A nanobody against a C40 family peptidase: reading the interface one change at a time

Target, a C40 family peptidase from Flavobacteriia (possibly one domain of it): MTNIQLFLKNILLKRIVVSFFFSTIIFFNSFTQENSLLDTLKKANNSNQVDVLITYAKKYLGTPYRSAGTTPSGFDCSGFISFVFSNFGIPLVHSSYGMAEFGETVKLADIRPGDLMFFKGRNVNSSRIGHVAMVVDVKEDGIYFIHSSSSNGVIINNFKTSKYYIARYVTTKRLDFGQKFQKK
Starting binder, a nanobody of 124 residues: QVQLVESGGGLVQAGGSLKVSCAASGRGVSTSILAWFRQAPGKEREFVSGIGVHGVTQYADSVKGRFTISRDNTKNTVSLQMDSLKPEDTAVYYCAALVWVVGSGRSFEATDYWGQGTQVTVSS

A model of the two together, with the target as the first chain:
């Protein structure tokens, strides 16, 4: 084997190593890029994602109630919440009972805007979840929530002044859809 | 399996207008957030504009009032009308989609999809 053949072999080996190194760099950049879209959208919003959800939900104040309704022509309770979240591509099930299976449980004292409050249905003596609302504000005088009520359609109520909803309160859930991307 | 294909890039003089479009296809496109990003030479990719499934829009401060995002769910297209263009708007413009699914542990998981980009050049 001549010195020229050894020289050419070494040049070829260096080019292969450089090619693998660049491929590795490209792979790392692609992995980082996947996480940056969600983070970039959060930053560009210049706001809490929750504030954008609440602002959107409030556009539908006064929409009439409709059993099984999922559109602005009329909403039931879970149909309204599902519709609001669907604008942001978040696939909430059209069922207040099914929605309550998601997220972590939050104590009343720890409630904040964006949390989902769950209530019994019409029968206060049943433990079954039959109603859902989204918290829009927490003030010293109450917990304000937006929902499609069977009596009034889409309205904001104050939990602390509503005997009906106090008697029916079951649980509060905080959805977990942002934490996965922050860990990376 | 989302595919995004941008078109409509080109050369335009400062103060001019240009419309870029993105044809989107695949599972989850009709229920996804769609967005435009851009990358100028030597700079990081930056957010330009986004649009939700029901038409709620958001804009970067640098383009607000000059750019208009729109969405046609019957054609699965997202468009960006760019008016009052400036040389600093020169970049490759990328279409992006954010698709949410139900993950394990009763959580929501997102996957990003990106187009190849279209060049926009604004001459002074």
């Amino acid at each position: 084997m001549t010195n020229i053949q050894l020289f050419l072999k070494n040049i070829l080996l260096k080019r292969i190593v450089v090619s693998f190194f660049f491929s590795t760099i490209i792979f790392f950049n692609s992995f980082t890029q996947e996480n940056s879209l969600l983070d970039t959208l959060k930053k560009a919003n210049n706001s809490n994602q929750v504030d954008v959800l609440i602002t959107y939900a409030k556009k539908y104040l006064g929409t009439p109630y409709r059993s099984a309704g999922t559109t602005p022509s009329g909403f039931d309770c879970s149909g309204f919440i599902s519709f609001v979240f669907s604008n942001f591509g978040i696939p909430l099930v059209h069922s207040s009972y099914g929605m309550a299976e998601f997220g972590e449980t939050v104590k009343l004292a720890d409630i904040r805007p964006g949390d989902l409050m769950f209530f019994k249905g019409r029968n206060v003596n049943s433990s079954r979840i039959g109603h859902v609302a989204m918290v829009v504000d927490v003030k010293e005088d109450g917990i304000y929530f937006i929902h499609s009520s069977s009596s009034n359609g889409v309205i904001i109520n104050n939990f602390k002044t509503s005997k009906y909803y106090i008697a029916r309160y079951v649980t509060t859930k905080r959805l977990d859809f942002g934490q996965k991307f922050q860990k990376k | 399996q989302v595919q995004l294909v941008e078109s409509g890039g080109g050369l335009v003089q400062a103060g001019g207008s240009l419309k870029v479009s993105c044809a989107a296809s695949g599972r989850g496109v009709s229920t996804s957030i769609l967005a435009w990003f851009r990358q100028a030479p030597g700079k990081e990719r930056e957010f330009v504009s986004g649009i939700g499934v029901h038409g709620v829009t958001q804009y970067a401060d640098s383009v607000k009032g000059r750019f208009t995002i729109s969405r046609d769910n019957t054609k699965n297209t997202v468009s960006l009308q760019m008016d009052s263009l400036k040389p600093e708007d020169t970049a490759v413009y990328y279409c992006a989609a954010l698709v949410w699914v139900v993950g394990s542990g009763r959580s929501f998981e997102a996957t990003d999809y990106w187009g190849q980009g279209t060049q926009v050049t604004v001459s002074s």

Residues are numbered sequentially along each chain shown, not by an antibody scheme. Structures and binding outcomes here are all computed; plausible as they may be, none has been measured.

The site on the target is largely greasy. One helix offers Leu37, Leu38 and Leu41. Nearby lie Tyr56, Phe83, Asn87 and Phe88, then a loop running from Gly89 to Leu92, with Phe102 beside it. Glu101 adds a negative charge. In the starting binder, CDR1 places Ile33 on the target's Phe88, and CDR2 places Val53, His54 and Val56 around Tyr56 and Asn87. CDR3 supplies Trp100, Arg106 and Phe108, among others. Each variant below is built on the best design so far, called the template.

1. Gain, loss or no change from T31R, H54F, Y59P and F108L together? Prediction: a large loss. In the template, the binder's His54 side chain hydrogen-bonds to the target's Ser86 and to the backbone of Phe83, while Phe108 fills a pocket lined by Ile90, Pro91, Leu92, Phe102, Leu175 and Phe177. The variant has no reliable modelled placement, so its new contacts can't be read. Phe54 cannot hydrogen-bond through its side chain, which may contribute, but the four mutations are not separated. The template stays.

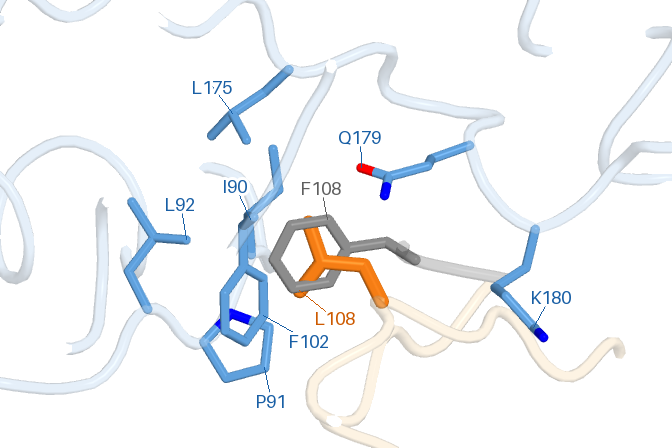
Close-up of F108L near the target's Ile90, Pro91, Leu92, Phe102 and Leu175, with the old side chain in gray, the new one in orange and target residues in blue. These views use one predicted model apiece and draw its polar contacts as dashes; only those that persist from model to model count as bonds in the text.

2. If G52P, V53I and D112V were made, would you call the result a stronger or weaker binder? Prediction: much weaker. In the template, binder Val53 hydrogen-bonds to target Asn87 through its backbone, with Gly52 just beside it, and Asp112 in CDR3 lies against the target's Leu37. The model cannot place this variant with confidence. Proline stiffens a backbone, so P52 may disturb its neighbour's bonding, though the mutations came as a set. The template is unchanged.

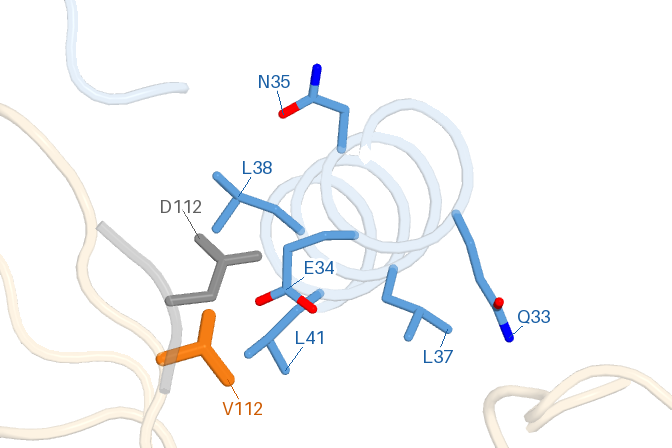
Close-up of D112V near the target's Glu34, Leu37, Leu38 and Leu41.

3. Evaluate how L98I, R106H and D112A, all in CDR3, affect this binder compared with the template. Prediction: the variant probably outperforms it, by a plain margin. Arg106 had a salt bridge to the target's Glu101; His106 gives that up but still rests on Glu101 and Phe102. Ile98 and Ala112 both lose the lasting contact their predecessors had with Leu37, and the binder settles in a shifted position. Taking a charged Asp away from greasy Leu37 may help, but no single mutation can be credited. All three are carried forward.

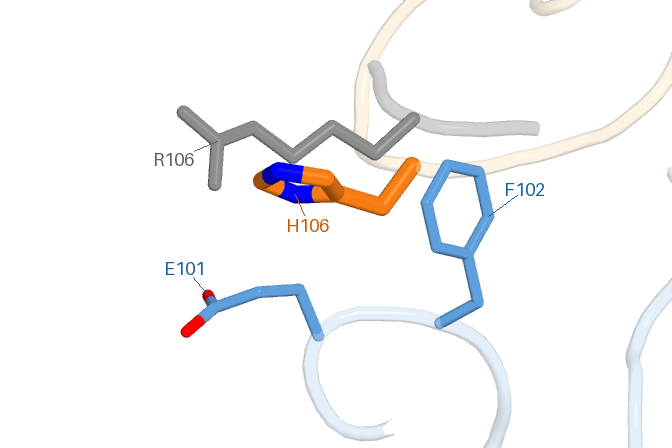
Close-up of R106H near the target's Glu101 and Phe102.

4. Could V101L, F108Y and A112W give the binder a tighter hold on the target? Prediction: no, a much looser hold. Tyr108 keeps most of Phe108's neighbours but loses the target's Phe177. Trp112 gains Phe181, and Leu101 only grazes Pro91, as Val101 did. The binder also shifts. Tyrosine's added hydroxyl may suit this greasy pocket poorly, yet the large Trp112 changed at the same time. None of these mutations is kept.

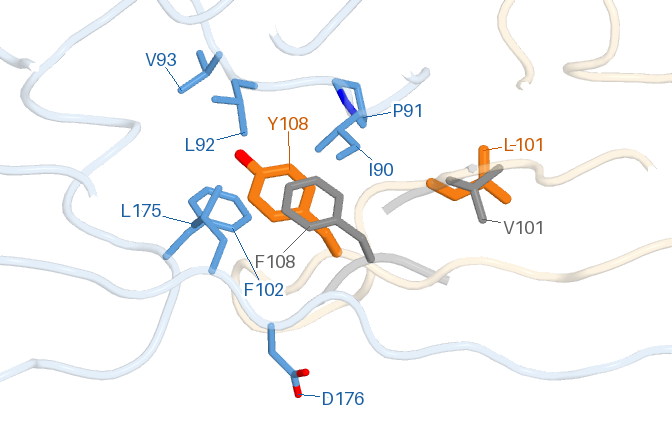
Close-up of F108Y and V101L near the target's Ile90, Pro91, Leu92, Phe102 and Leu175.

5. Would A110H likely compromise the hold of the binder on the target? Prediction: yes, plainly so. Ala110, in CDR3, has no lasting contact in the template, whereas His110 reaches the target's Phe181 as the whole binder shifts. This mutation was made alone, so the predicted loss belongs to it on this template. The contacts don't explain why: a new neighbour is gained, and the hold is still expected to weaken. Ala110 stays.

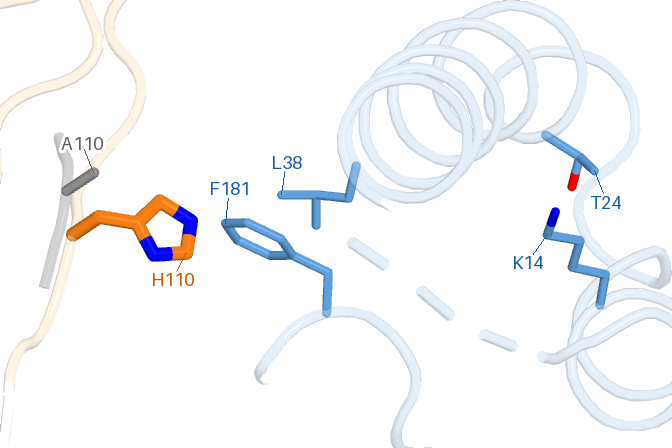
Close-up of A110H near the target's Lys14, Thr24, Leu38 and Phe181.

6. Do H54L, S107L, F108K and T111S make this binder a better binder? Prediction: no, a far worse one. The template's His54 hydrogen-bonds to the target's Tyr56 and Ser86, Phe108 sits in its greasy pocket, and Thr111 hydrogen-bonds to Gln182. No dependable pose emerges for the variant. Lysine brings a positive charge to a pocket that held an aromatic ring, a likely burden, though its share of the loss is unknown. The template carries on as it was.

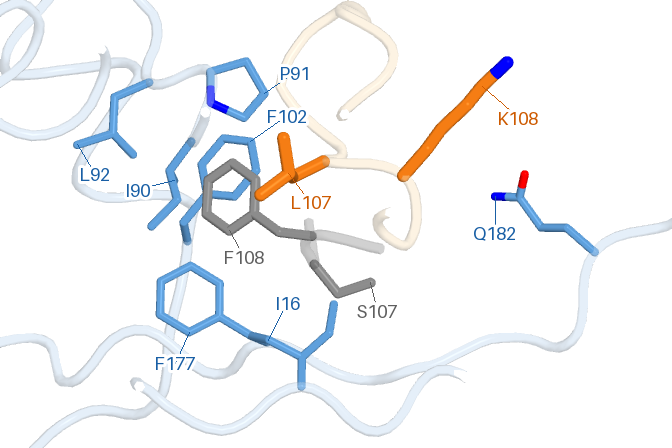
Close-up of F108K and S107L, laid onto the earlier design's pose, near the target's Ile90, Pro91, Leu92, Phe102 and Phe177.

7. Gain, loss or no change from T31I, H54Y and V56K? Prediction: a large loss. Thr31 merely brushes the target's Gly89, but His54 and Val56 both work in CDR2: His54 bonds to Tyr56 and Ser86, and Val56 lies on Tyr56 and Asn87. The variant's modelled position is too uncertain to show what replaces them. Swapping a small greasy valine for a charged lysine may be costly here, but the larger Tyr54 arrived with it. The template holds.

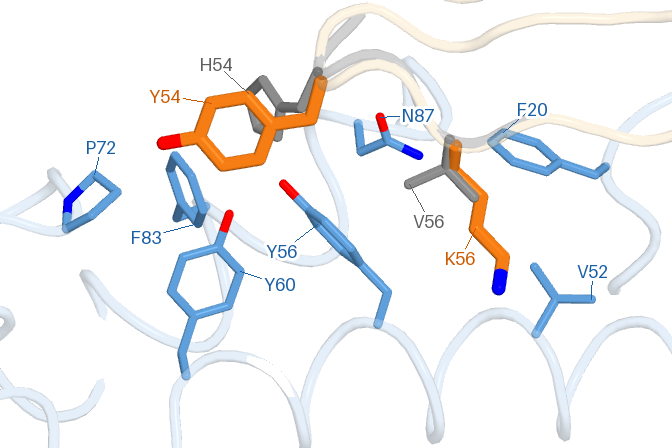
Close-up of H54Y and V56K, laid onto the earlier design's pose, near the target's Tyr56, Phe83 and Asn87.

8. If G50Q were made, would you call the result a stronger or weaker binder? Prediction: much stronger. Gly50, in CDR2, has no side chain and no lasting contact with the target. Gln50 comes just close enough to touch the target's Asn45, and the binder takes a shifted position. Two polar side chains may be comfortable together, but so light a touch hardly accounts for so large a predicted gain. The mutation stands alone, so the gain is its own, and Gln50 joins the template.

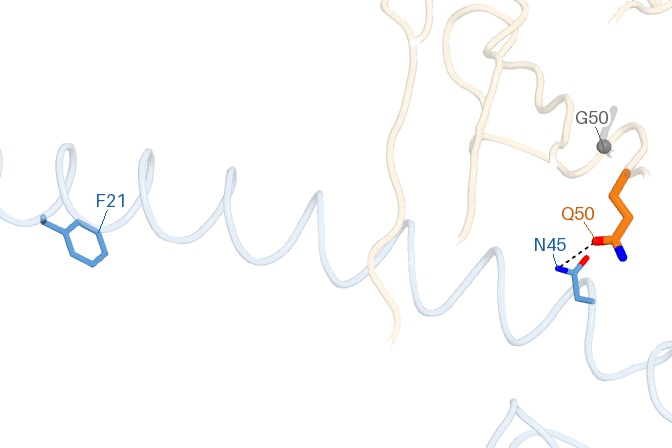
Close-up of G50Q near the target's Phe21 and Asn45.

9. Evaluate how V53Q, V56A and V101R affect this binder compared with the template. Prediction: the variant probably underperforms it by a wide margin. Gln53 keeps a backbone-to-backbone hydrogen bond with the target's Asn87 but loses the rest of Val53's contact there. Ala56 still meets Tyr56 but no longer Asn87, and neighbouring His54 loses its hydrogen bond to Tyr56. Alanine is smaller than valine and covers less surface, a probable part of the loss. Arg101 only skims Pro91, as Val101 did. The three valines remain.

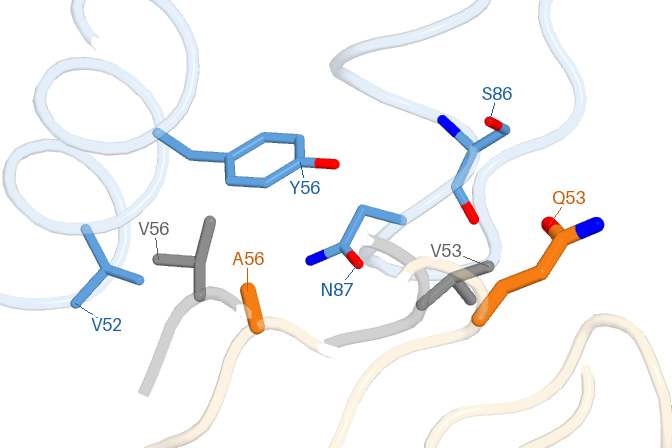
Close-up of V56A and V53Q near the target's Val52, Tyr56, Ser86 and Asn87.

10. Could A35L, I98L, S104R and A110H give the binder a tighter hold on the target? Prediction: yes, a plainly tighter hold. Leu35 gains the target's Leu41. Leu98, a return to the starting residue, now meets Leu37 and Leu38, where Ile98 met Leu41. His110 rests on Leu38, not on Phe181 as it did when tried alone, and Arg104 has no lasting contact. Elsewhere, Gln58 gains a hydrogen bond to Gln49, and Ala112 touches Glu34. Added greasy contact with the leucine helix may explain the gain, which the four mutations share. All are carried forward.

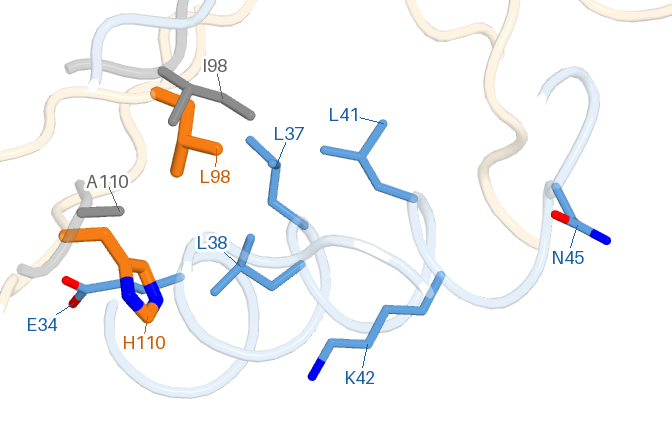
Close-up of I98L and A110H near the target's Glu34, Leu37, Leu38 and Leu41.

11. Would T31S, Y59F and F108P likely compromise the hold of the binder on the target? Prediction: yes, severely. Pro108 only grazes Phe102, where Phe108 had covered five target residues. The binder shifts, Leu35 loses Leu41, and His106 loses Glu101. Ser31 still brushes Gly89, and residue 59 has no lasting contact before or after. Losing the aromatic ring at 108 is the likeliest cause, though not an isolated one. The template stays put.

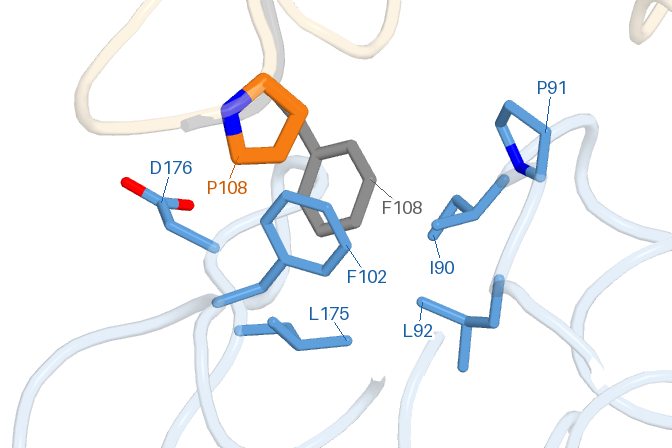
Close-up of F108P near the target's Ile90, Pro91, Leu92, Phe102 and Leu175.

12. Do G52Y, V53Y, V56R and Y59H make this binder a better binder? Prediction: no, a far worse one. These four sit in CDR2, where Val53 and Val56 lie close against the target's Asn87 and Val56 also meets Tyr56. The model offers no trustworthy placement for the variant. Two bulky tyrosines and a charged arginine may simply be too much for a spot that held glycine and small valines, but which matters most is unresolved. Nothing is carried forward.

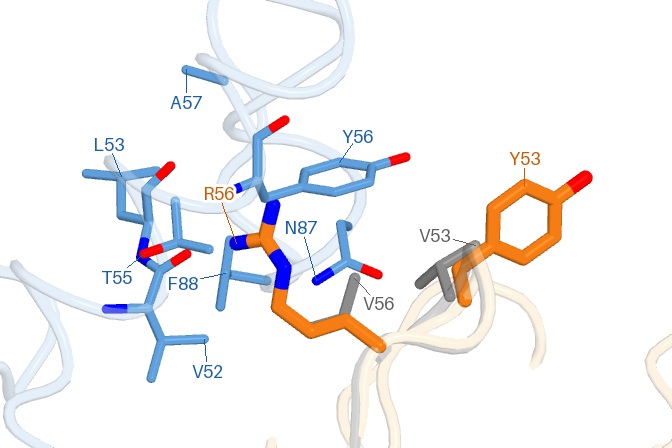
Close-up of V53Y and V56R, laid onto the earlier design's pose, near the target's Val52, Tyr56, Asn87 and Phe88.

13. Gain, loss or no change from S32P, L35R, Y59Q and A97G? Prediction: a large loss. Arg35 trades Leu35's contact with the target's Leu41 for a hydrogen bond to Asn45. Around it, Phe37 and Leu98 let go of Leu37, and Phe47 lets go of Leu41, while Trp114 picks up Leu41. A positive charge among so many leucines is a plausible cause, with the other three mutations as possible partners. Leu35 remains in the template.

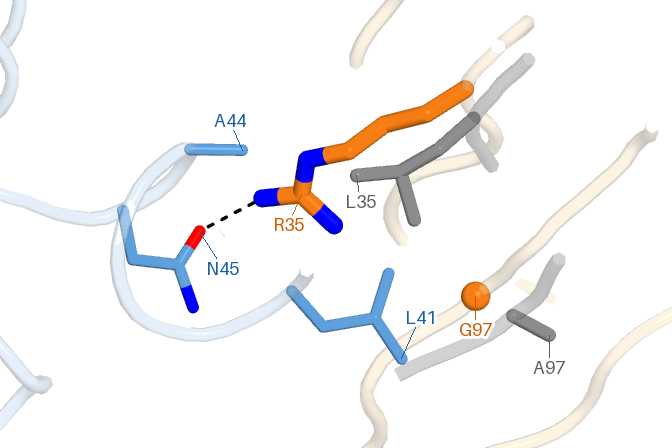
Close-up of L35R and A97G near the target's Leu41, Ala44 and Asn45.

14. If I33H, Q50N, H54L and A112H were made, would you call the result a stronger or weaker binder? Prediction: much weaker. In the template, Ile33 sits on the target's Phe88, Gln50 lightly touches Leu41 and Gln49, His54 bonds to Tyr56 and Ser86, and Ala112 lies by Glu34 and Leu37. The variant's pose can't be trusted. Leucine cannot replace the hydrogen bonds of His54's side chain, one probable cost among four simultaneous mutations. The template is kept.

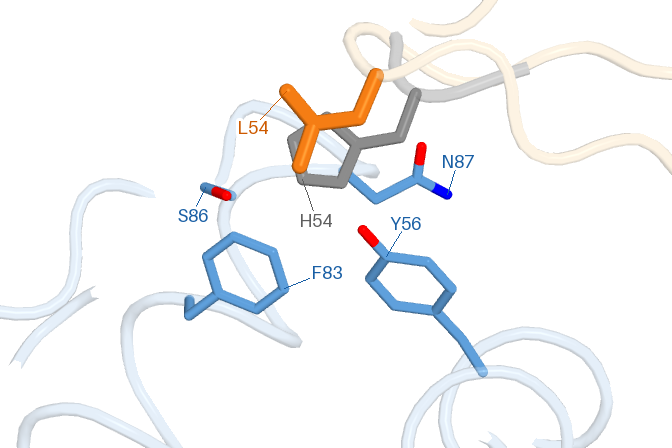
Close-up of H54L near the target's Tyr56, Phe83, Ser86 and Asn87.

15. Evaluate how L35F, V53L, Y59L and A96E affect this binder compared with the template. Prediction: the variant probably underperforms it, by a plain margin. Leu53 keeps all of Val53's contacts with Asn87. Phe35, however, loses Leu41 and only skims Gln49, and Glu96 loses a light touch on Leu37. The binder shifts, and Phe37 gives up Leu37, Thr40 and Leu41. The larger ring at 35 may fit less well than leucine, but Glu96 also adds a charge nearby. The template stands.

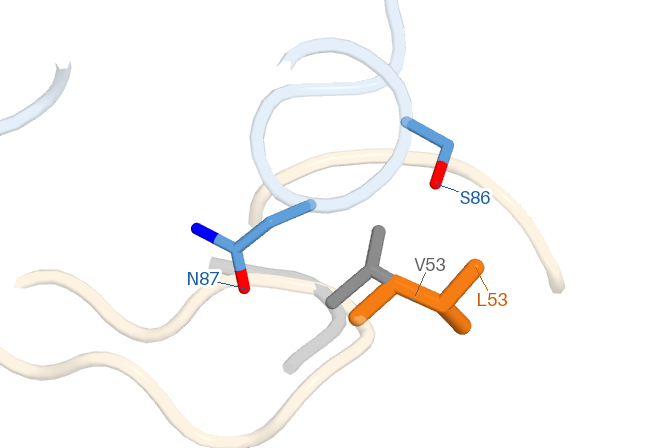
Close-up of V53L near the target's Ser86 and Asn87.

16. Could Y59F give the binder a tighter hold on the target? Prediction: no, the hold stays similar. Neither Tyr59 nor Phe59 has a lasting contact with the target, so removing one hydroxyl changes little there. Neighbouring Gln58 loses its hydrogen bond to the target's Gln49, apparently at little cost. With only one mutation made, the lack of effect is clearly its own. Tyr59 is retained.

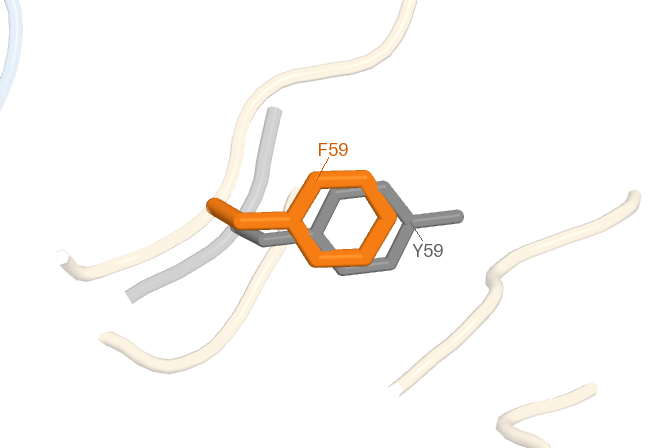
Close-up of Y59F, with no target residue close enough to be drawn.

The best design is therefore the template left by the tenth variant. It differs from the start by A35L, G50Q, S104R, R106H, A110H and D112A, and it is predicted to bind far better than the start.

Final binder: QVQLVESGGGLVQAGGSLKVSCAASGRGVSTSILLWFRQAPGKEREFVSQIGVHGVTQYADSVKGRFTISRDNTKNTVSLQMDSLKPEDTAVYYCAALVWVVGRGHSFEHTAYWGQGTQVTVSS

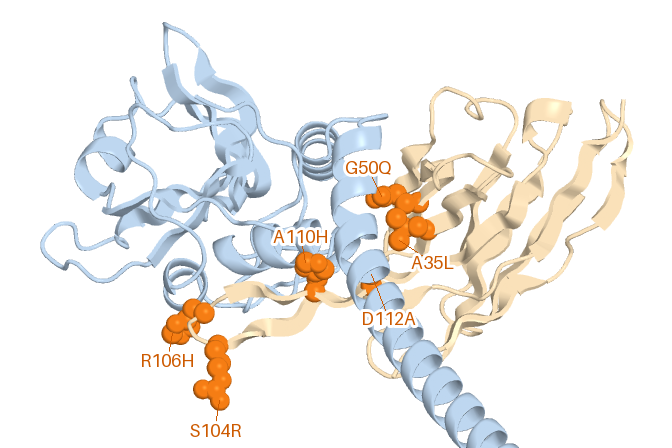
The whole final complex, with the target in pale blue, the binder in pale orange and the side chains that differ from the start as orange spheres.

What this target wants from a binder

The predictions favor a large aromatic side chain at 108: every set that replaced Phe108, whether with Leu, Tyr, Lys or Pro, fell far behind, though none tested it alone. They favor His54, which bonds to Tyr56 and Ser86; Phe, Leu and Tyr there all came in sets that lost heavily. Val53 and Val56 look best left small and greasy beside Asn87, and Lys or Arg at 56 is best avoided.

Against the leucine helix, the predictions favor Leu at 35 and 98 and a small, uncharged Ala at 112. Arg and Phe at 35 came in losing sets. At 106, His beside Glu101 came with a gain even without the salt bridge. The clearest single lesson is Gln50, a large predicted gain on its own, with few contacts to explain it. His110 depends on its surroundings: worse alone, yet part of a later gain. Position 59 tolerates Phe but offers no gain from it.